Edits to a minibinder against a Kingella Tat pathway signal sequence domain protein

Target sequence: MKRIPILTAALLAATTFAAQAAPAGSESDIDSKKEVAYTCQILQDNKLQNIKLTAMYGIKNNQPIVAQVRINGVITPGMWRDTSFNLLNRFISNDPAERTTVWTTMPADASKLTQVDGGKLSVAEKAGAQQSVIADNCRLDKAATAKLNK

Starting binder, 85 residues: DKKKKNKVSIEEFLKFVMNLEGEDDIDDAEQFLKRFFEKYGLDKNSPKLKEIMEKAKNGEYESPDEFFEELLEFIKRLNEEEEEQ

Folding the sequences together gives this model.
């Protein structure tokens, strides 16, 4: 079994906020927004380090349908809910021919998003490439989450 | 609503599924799943569990998602049987 190599730091440094593509589930499609703060683990120098991560969800009909994640000052591309998989809340970026970012959490509707642990952020550099885990074992930061949603 | 010590935690199972996301090594997943079910007294003698694991090793599922969905259904049936006693 392989864990995330040191690649994670290089991948995050190369991320730019793409204004060129409009994600599905634009703001006109959502009813509200919620933010959830986590403390996650990232592998750095062969040691697990804690890192803060914020997920920003667009809500429609009490369901999170789009997400972005901010970690280490970098914001992921927009990710859309994968409705073909209902065991977990999985959000996938929309360009499978290029870098694919995936954010996965425990199942929750909008009323539960701020109350559940669990999250994993991963990327594949192109279609068919192996996913590399960037941040893992995310645990809910209740105090920070409460501040974000005031 | 009833708490039984033998019921399999769906939450724990789902967290485990999340931990496997992005992993392609099914042998490691098999070992983790065996440990998970052993915690609940479900050892390798469950014929249905063995069938599901064997299908996964033989590539008979269309995707990892389909495999995990069948495992969840197996867990739900087990939990329902515990409630009916």
């Amino acid at each position: 079994m392989k864990r995330i190599p040191i690649l994670t730091a290089a991948l995050l440094a190369a991320t730019t906020f793409a204004a060129q593509a409009a994600p599905a589930g634009s703001e006109s499609d959502i009813d509200s927004k919620k933010e959830v703060a986590y403390t996650c683990q990232i592998l750095q120098d062969n040691k697990l380090q804690n890192i803060k991560l914020t997920a920003m969800y667009g809500i429609k009909n009490n369901q999170p349908i789009v997400a972005q994640v901010r970690i280490n000052g970098v914001i992921t591309p927009g990710m859309w809910r994968d409705t073909s998989f209902n065991l977990l809340n999985r959000f996938i970026s929309n360009d499978p021919a290029e870098r694919t970012t995936v954010w996965t959490t425990m199942p929750a509707d909008a009323s539960k998003l701020t109350q559940v642990d669990g999250g994993k952020l991963s990327v594949a550099e192109k279609a068919g490439a192996q996913q590399s885990v960037i941040a893992d074992n995310c645990r809910l930061d209740k105090a920070a989450t409460a501040k974000l949603n005031k | 609503d009833k708490k039984k010590k033998n019921k399999v935690s769906i939450e724990e199972f789902l967290k485990f599924v999340m931990n496997l996301e992005g992993e392609d090594d099914i042998d490691d997943a098999e070992q983790f799943l065996k440990r998970f079910f052993e915690k609940y007294g479900l050892d390798k003698n469950s014929p249905k569990l063995k069938e599901i694991m064997e299908k996964a090793k033989n590539g008979e599922y269309e995707s990892p998602d389909e495999f995990f969905e069948e495992l969840l259904e197996f867990i739900k049936r087990l939990n329902e049987e515990e409630e009916e006693q």

On the target, a Tat pathway signal sequence domain protein from Kingella, the site comprised a hydrophobic patch (Phe85, Leu87, Leu88, Met106, Pro107) beside strands bearing Arg90, Thr104 and Lys120. The binder met it with helix 1, the following loop and helix 4. All structures and binding outcomes here were computed, not measured. Every edit was made to the binder, starting from the incumbent (the best design so far), and residues cited with numbers of 82 or above are the target's.

1. The predicted consequence of changing lysine 15 to phenylalanine and glutamate 69 to lysine was weakened binding. In helix 1, Phe15 kept the contact with Met106 and added Asp117 and Gly118, while in helix 4, Lys69 gave up the glutamate's contact with Leu87. Neither edit was tested alone.

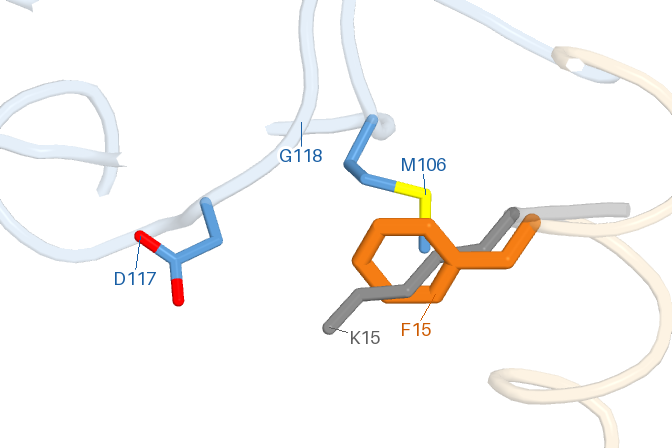
Lysine 15 to phenylalanine, with the old side chain gray, the new one orange, and target Met106, Asp117 and Gly118 blue. These views use one predicted model apiece and draw its polar contacts as dashes; a bond that most other predictions lack is treated as absent in the text.

2. For glutamate 21 to alanine with aspartate 28 to isoleucine, computed affinity declined steeply. Loop residue Glu21 had formed a salt bridge with Arg90 and a hydrogen bond to Thr104, whereas Asp28 in helix 2 had no stable partner. The variant could not be placed reliably, plausibly because alanine can make neither bond.

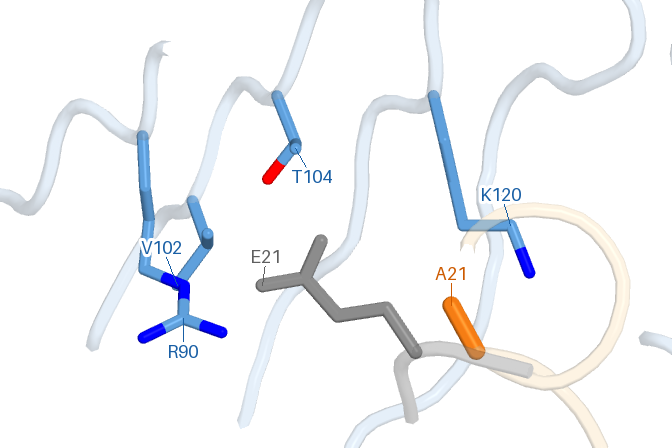
Glutamate 21 to alanine, overlaid on the earlier pose, with target Arg90, Thr104 and Lys120.

3. When lysine 15 was changed to glutamate, binding was expected to remain about the same, and the incumbent stayed. Both side chains lay against Met106, suggesting that charge mattered little there. The binder shifted, gaining contacts with target Leu7 but losing its Asp65 salt bridge to Arg90.

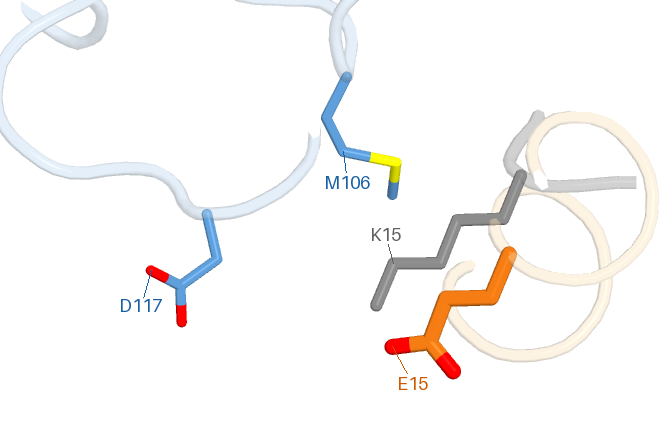
Lysine 15 to glutamate, with target Met106 and Asp117.

4. The model suggested that valine 17 to tyrosine lowered affinity. Valine in helix 1 had only grazed Leu88; tyrosine reached Phe85, Leu87 and Leu88. However, Asn19 lost its backbone hydrogen bond to Lys120, and Glu21 left Thr104, so the bulky ring may have displaced its polar neighbors.

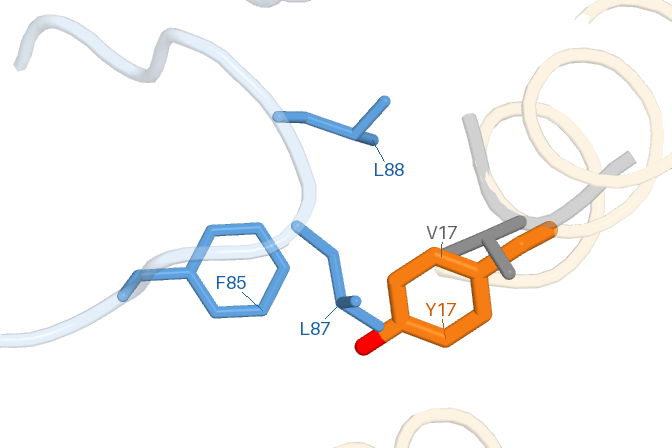
Valine 17 to tyrosine, beside target Phe85, Leu87 and Leu88.

5. Applied together, aspartate 65 to proline and glutamate 69 to threonine disfavored predicted binding. Pro65 in helix 4 still met Phe85 but could not replace the salt bridge to Arg90, and the shorter Thr69 scarcely reached Leu87. Glu21 also lost Arg90 and Thr104.

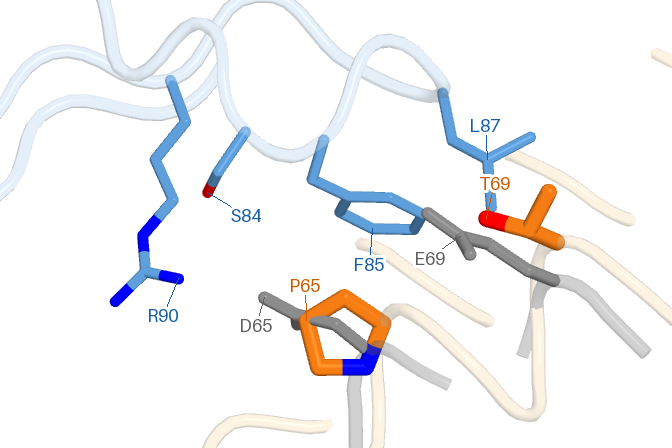
Aspartate 65 to proline and glutamate 69 to threonine, with target Phe85, Leu87 and Arg90.

6. Changing glutamate 11 to isoleucine and glutamate 69 to histidine resulted in much weaker predicted binding. Glu11 in helix 1 had rested on Met106, and Glu69 on Leu87. No dependable pose emerged to explain the loss.

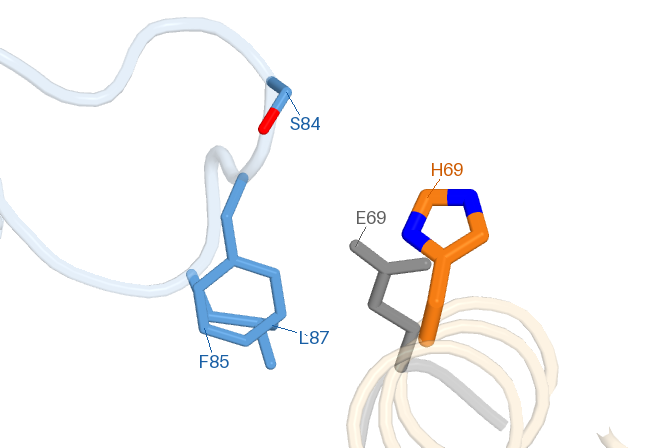
Glutamate 69 to histidine, near target Ser84, Phe85 and Leu87.

7. For glutamate 69 to isoleucine alone, computed affinity fell below the incumbent's. Although hydrophobic, isoleucine only brushed Asn86 and Leu87, perhaps lacking glutamate's reach. In the shifted pose, binder Phe68 met Leu87, but Asp65 traded its Arg90 salt bridge for a hydrogen bond to the Asn86 backbone.

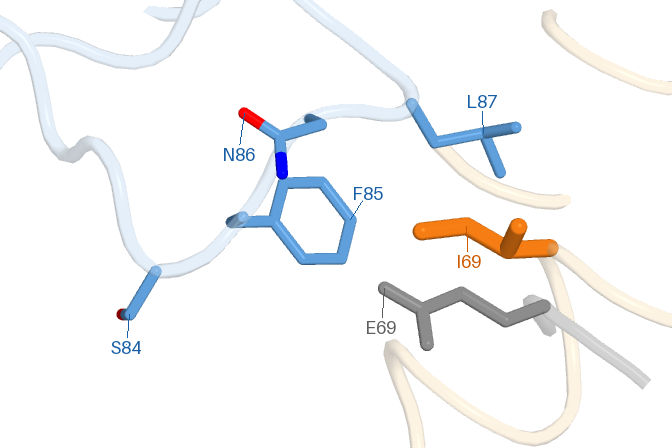
Glutamate 69 to isoleucine, with target Phe85, Asn86 and Leu87.

8. When methionine 18 was changed to glycine, binding was expected to weaken greatly. From helix 1, Met18 had covered Leu88, Thr104 to Met106, and Gly118 to Lys120. The variant had no reliable placement; glycine probably left this surface unfilled and may have loosened the helix.

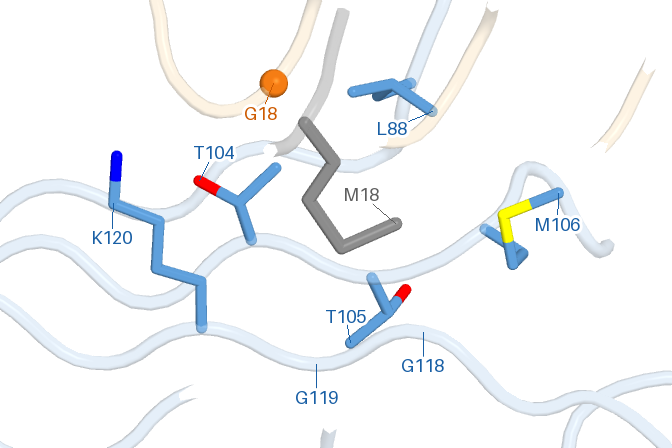
Methionine 18 to glycine, among target Leu88, Thr104, Met106 and Gly118.

9. The model indicated that aspartate 65 to leucine left affinity lower than before. Leucine lay against Phe85 and Leu87 and removed a negative charge near Asp82, but forfeited the salt bridge to Arg90, which seemingly mattered more. The binder also shifted, breaking Asn19's backbone bond to Lys120.

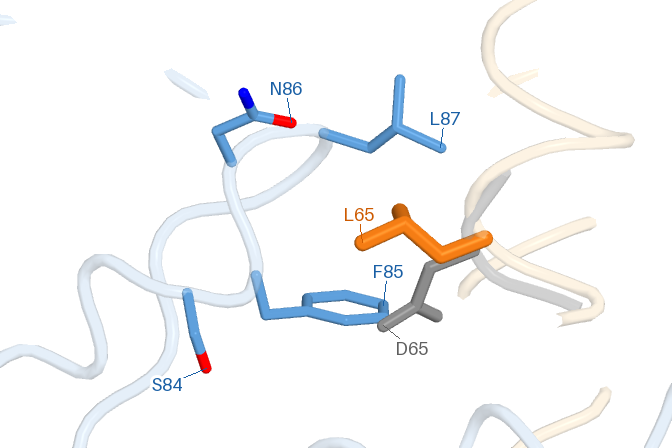
Aspartate 65 to leucine, with the old binder overlaid on the new pose near target Phe85 and Leu87.

10. Applied to the incumbent, methionine 18 to leucine favored predicted binding and was carried forward. Leucine retained Leu88, Thr104, Met106 and Gly118 but no longer pressed against Thr105, Gly119 or Lys120. The contacts alone did not explain the gain; a less flexible hydrophobic side chain may have cost less to immobilize.

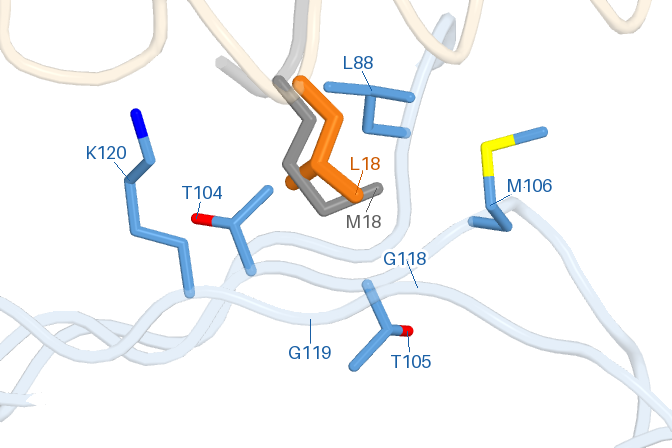
Methionine 18 to leucine, among target Leu88, Thr104, Met106 and Gly118.

11. The modelled consequence of lysine 15 to methionine, leucine 18 to phenylalanine and glutamate 21 to glycine was far weaker binding. No trustworthy pose was found. Glycine removed the carboxylate that held Arg90 and Thr104, and phenylalanine may have overfilled leucine's space, but the causes could not be separated.

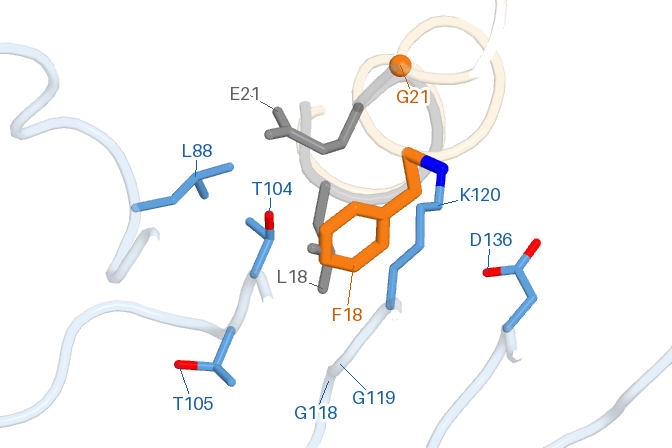
Leucine 18 to phenylalanine and glutamate 21 to glycine, with target Leu88, Thr104 and Lys120.

12. For valine 17 to leucine, glutamate 69 to alanine and leucine 72 to aspartate, computed affinity dropped sharply. Leu17 added Leu87 to valine's contact with Leu88, but helix 4 positions 65, 69 and 72 lost their partners as the pose shifted. Aspartate probably suited the hydrophobic Leu87 poorly.

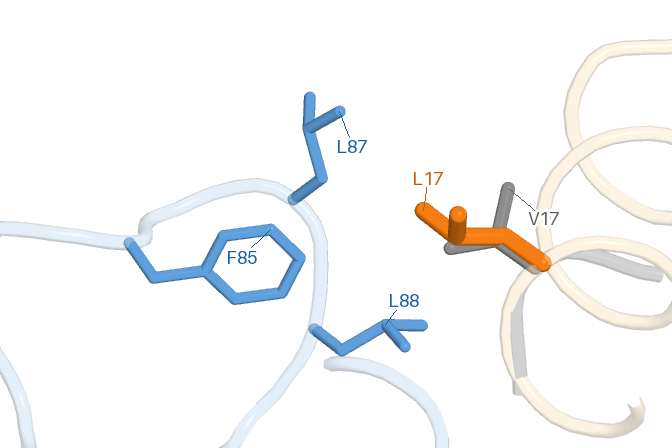
Valine 17 to leucine, beside target Phe85, Leu87 and Leu88.

13. When leucine 14 to phenylalanine, leucine 20 to tryptophan and aspartate 24 to serine were combined, binding was expected to weaken. Phe14 met the same hydrophobic residues as leucine, and Trp20 likewise only skimmed Lys120. Ser24 gained a hydrogen bond to Arg90, but in the shifted pose Glu21 lost its bonds to Arg90 and Lys120, possibly a poor exchange.

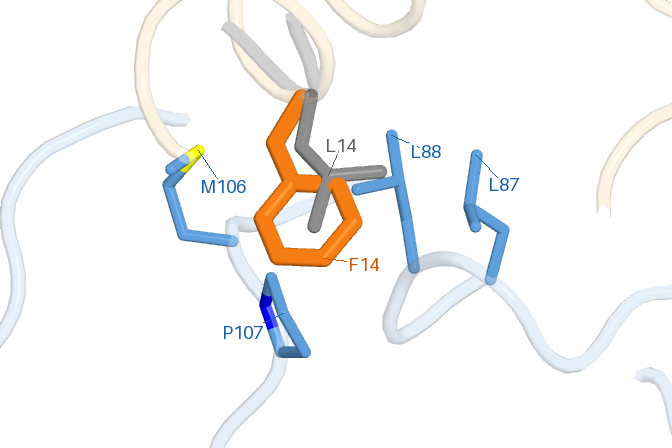
Leucine 14 to phenylalanine, with target Leu87, Leu88, Met106 and Pro107.

14. The model suggested that glutamate 11 to phenylalanine, aspartate 65 to isoleucine and leucine 72 to methionine left affinity far lower. The binder sat differently altogether: Phe11 met Asn137 and Arg139, Ile65 lay against Pro107 to Asp109 instead of Phe85 and Arg90, and Met72 had no lasting partner.

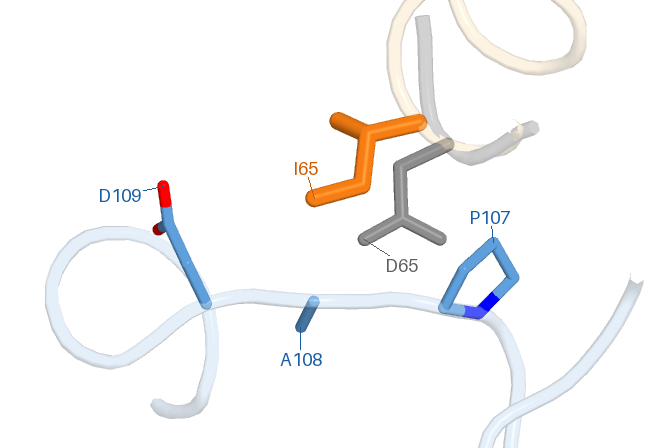
Aspartate 65 to isoleucine, with the old binder overlaid on the new pose near target Pro107, Ala108 and Asp109.

15. Applied alone, glutamate 21 to lysine disfavored predicted binding. Lysine found a salt bridge with Asp136 but abandoned Arg90, Thor104 and Lys120. The new ion pair apparently could not replace the network around the acid.

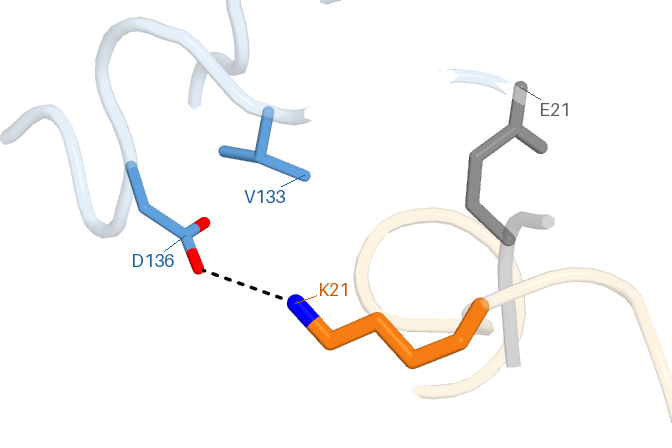
Glutamate 21 to lysine, with the old binder overlaid on the new pose near target Val133 and Asp136.

16. Changing aspartate 24 to arginine and leucine 72 to tyrosine strengthened predicted binding, and both edits were kept. Asp24 had hardly reached Gln130; Arg24 lay against it, and in a shifted pose both Arg24 and binder Gly22 made backbone hydrogen bonds to it. Tyr72 preserved the Leu87 contact. The added contact between loops may have helped, although neither edit was isolated.

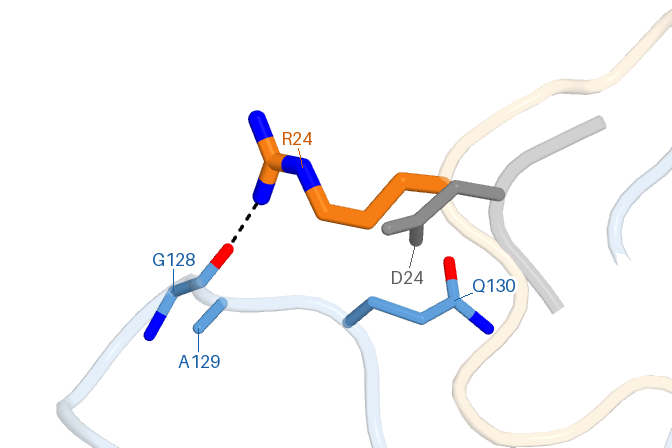
Aspartate 24 to arginine, beside target Gly128, Ala129 and Gln130.

17. For leucine 18 to arginine with arginine 24 to glutamine, computed affinity showed a large decline. Arg18 bonded to the Gly118 backbone but brought a presumably unfavorable charge against Leu88 and Met106. Gln24 lost Gln130, and the shift pulled binder Leu14 off Leu88 and Met106.

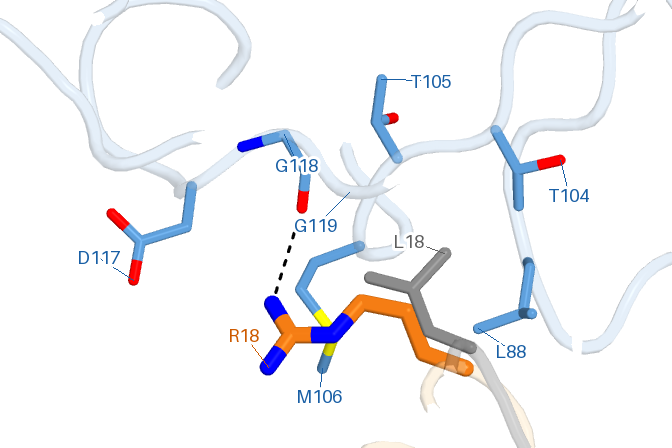
Leucine 18 to arginine, among target Leu88, Met106, Gly118 and Gly119.

18. When lysine 5 to leucine, valine 8 to isoleucine and phenylalanine 68 to tyrosine were applied, binding was expected to strengthen, and all were retained. Positions 5 and 8 had no persistent target contact before or after. In helix 4, Phe68 had grazed Leu87, whereas Tyr68 rested on Phe85; binder Gly22 also gained a hydrogen bond between its backbone and that of Gln131. Aromatic packing was a plausible contributor but was not tested alone.

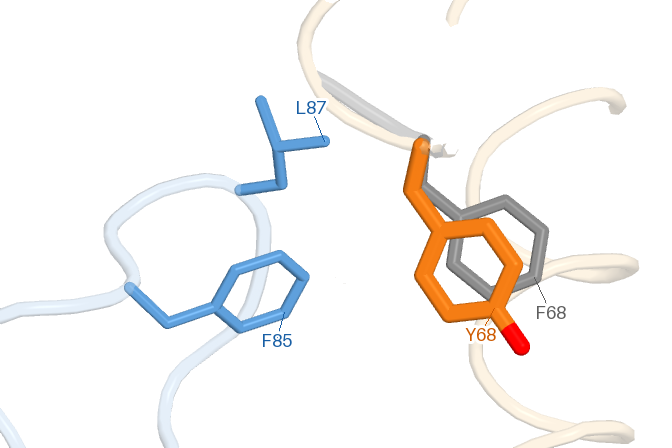
Phenylalanine 68 to tyrosine, with target Phe85 and Leu87.

Variant 18 was the best overall, with predicted binding far stronger than at the start. It carried Leu5, Ile8, Leu18, Arg24, Tyr68 and Tyr72.

Final sequence: DKKKLNKISIEEFLKFVLNLEGERDIDDAEQFLKRFFEKYGLDKNSPKLKEIMEKAKNGEYESPDEFYEELYEFIKRLNEEEEEQ

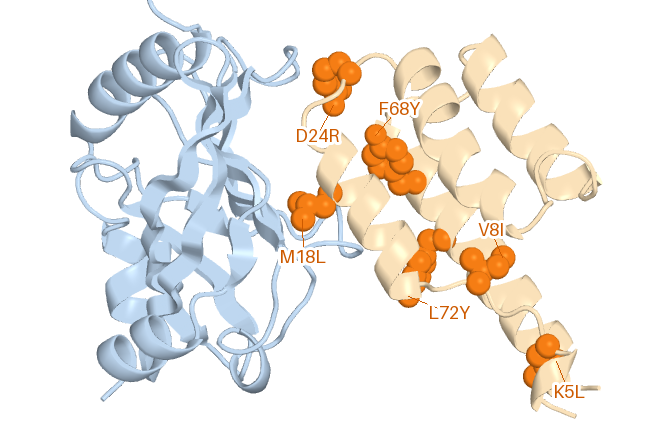
The final complex, with the target pale blue, the binder pale orange and side chains differing from the start as orange spheres.

The predictions favored a hydrophobic center with polar anchors around it. On helix 1, they preferred leucines at binder positions 14 and 18, against target Leu88 and Met106, and a compact valine at 17; position 15 tolerated either charge. They favored acids at 21 and 65 to pair with target Arg90, with Glu21 also holding Thr104 and Lys120, and glutamate at 69 over Phe85 and Leu87. Arg24 beside the target's Gln130 loop and tyrosines at 68 and 72 were favored as parts of combined edits.

The predictions argued against removing the side chain at 18, placing a bulky ring at 17, or replacing the acids at 21, 65 and 69. Less certainly, since other edits accompanied them, charges at 18 or 72 and aromatic rings at 14 or 18 were also disfavored. Added hydrophobic contact did not improve predicted binding when the polar anchors were lost along the way.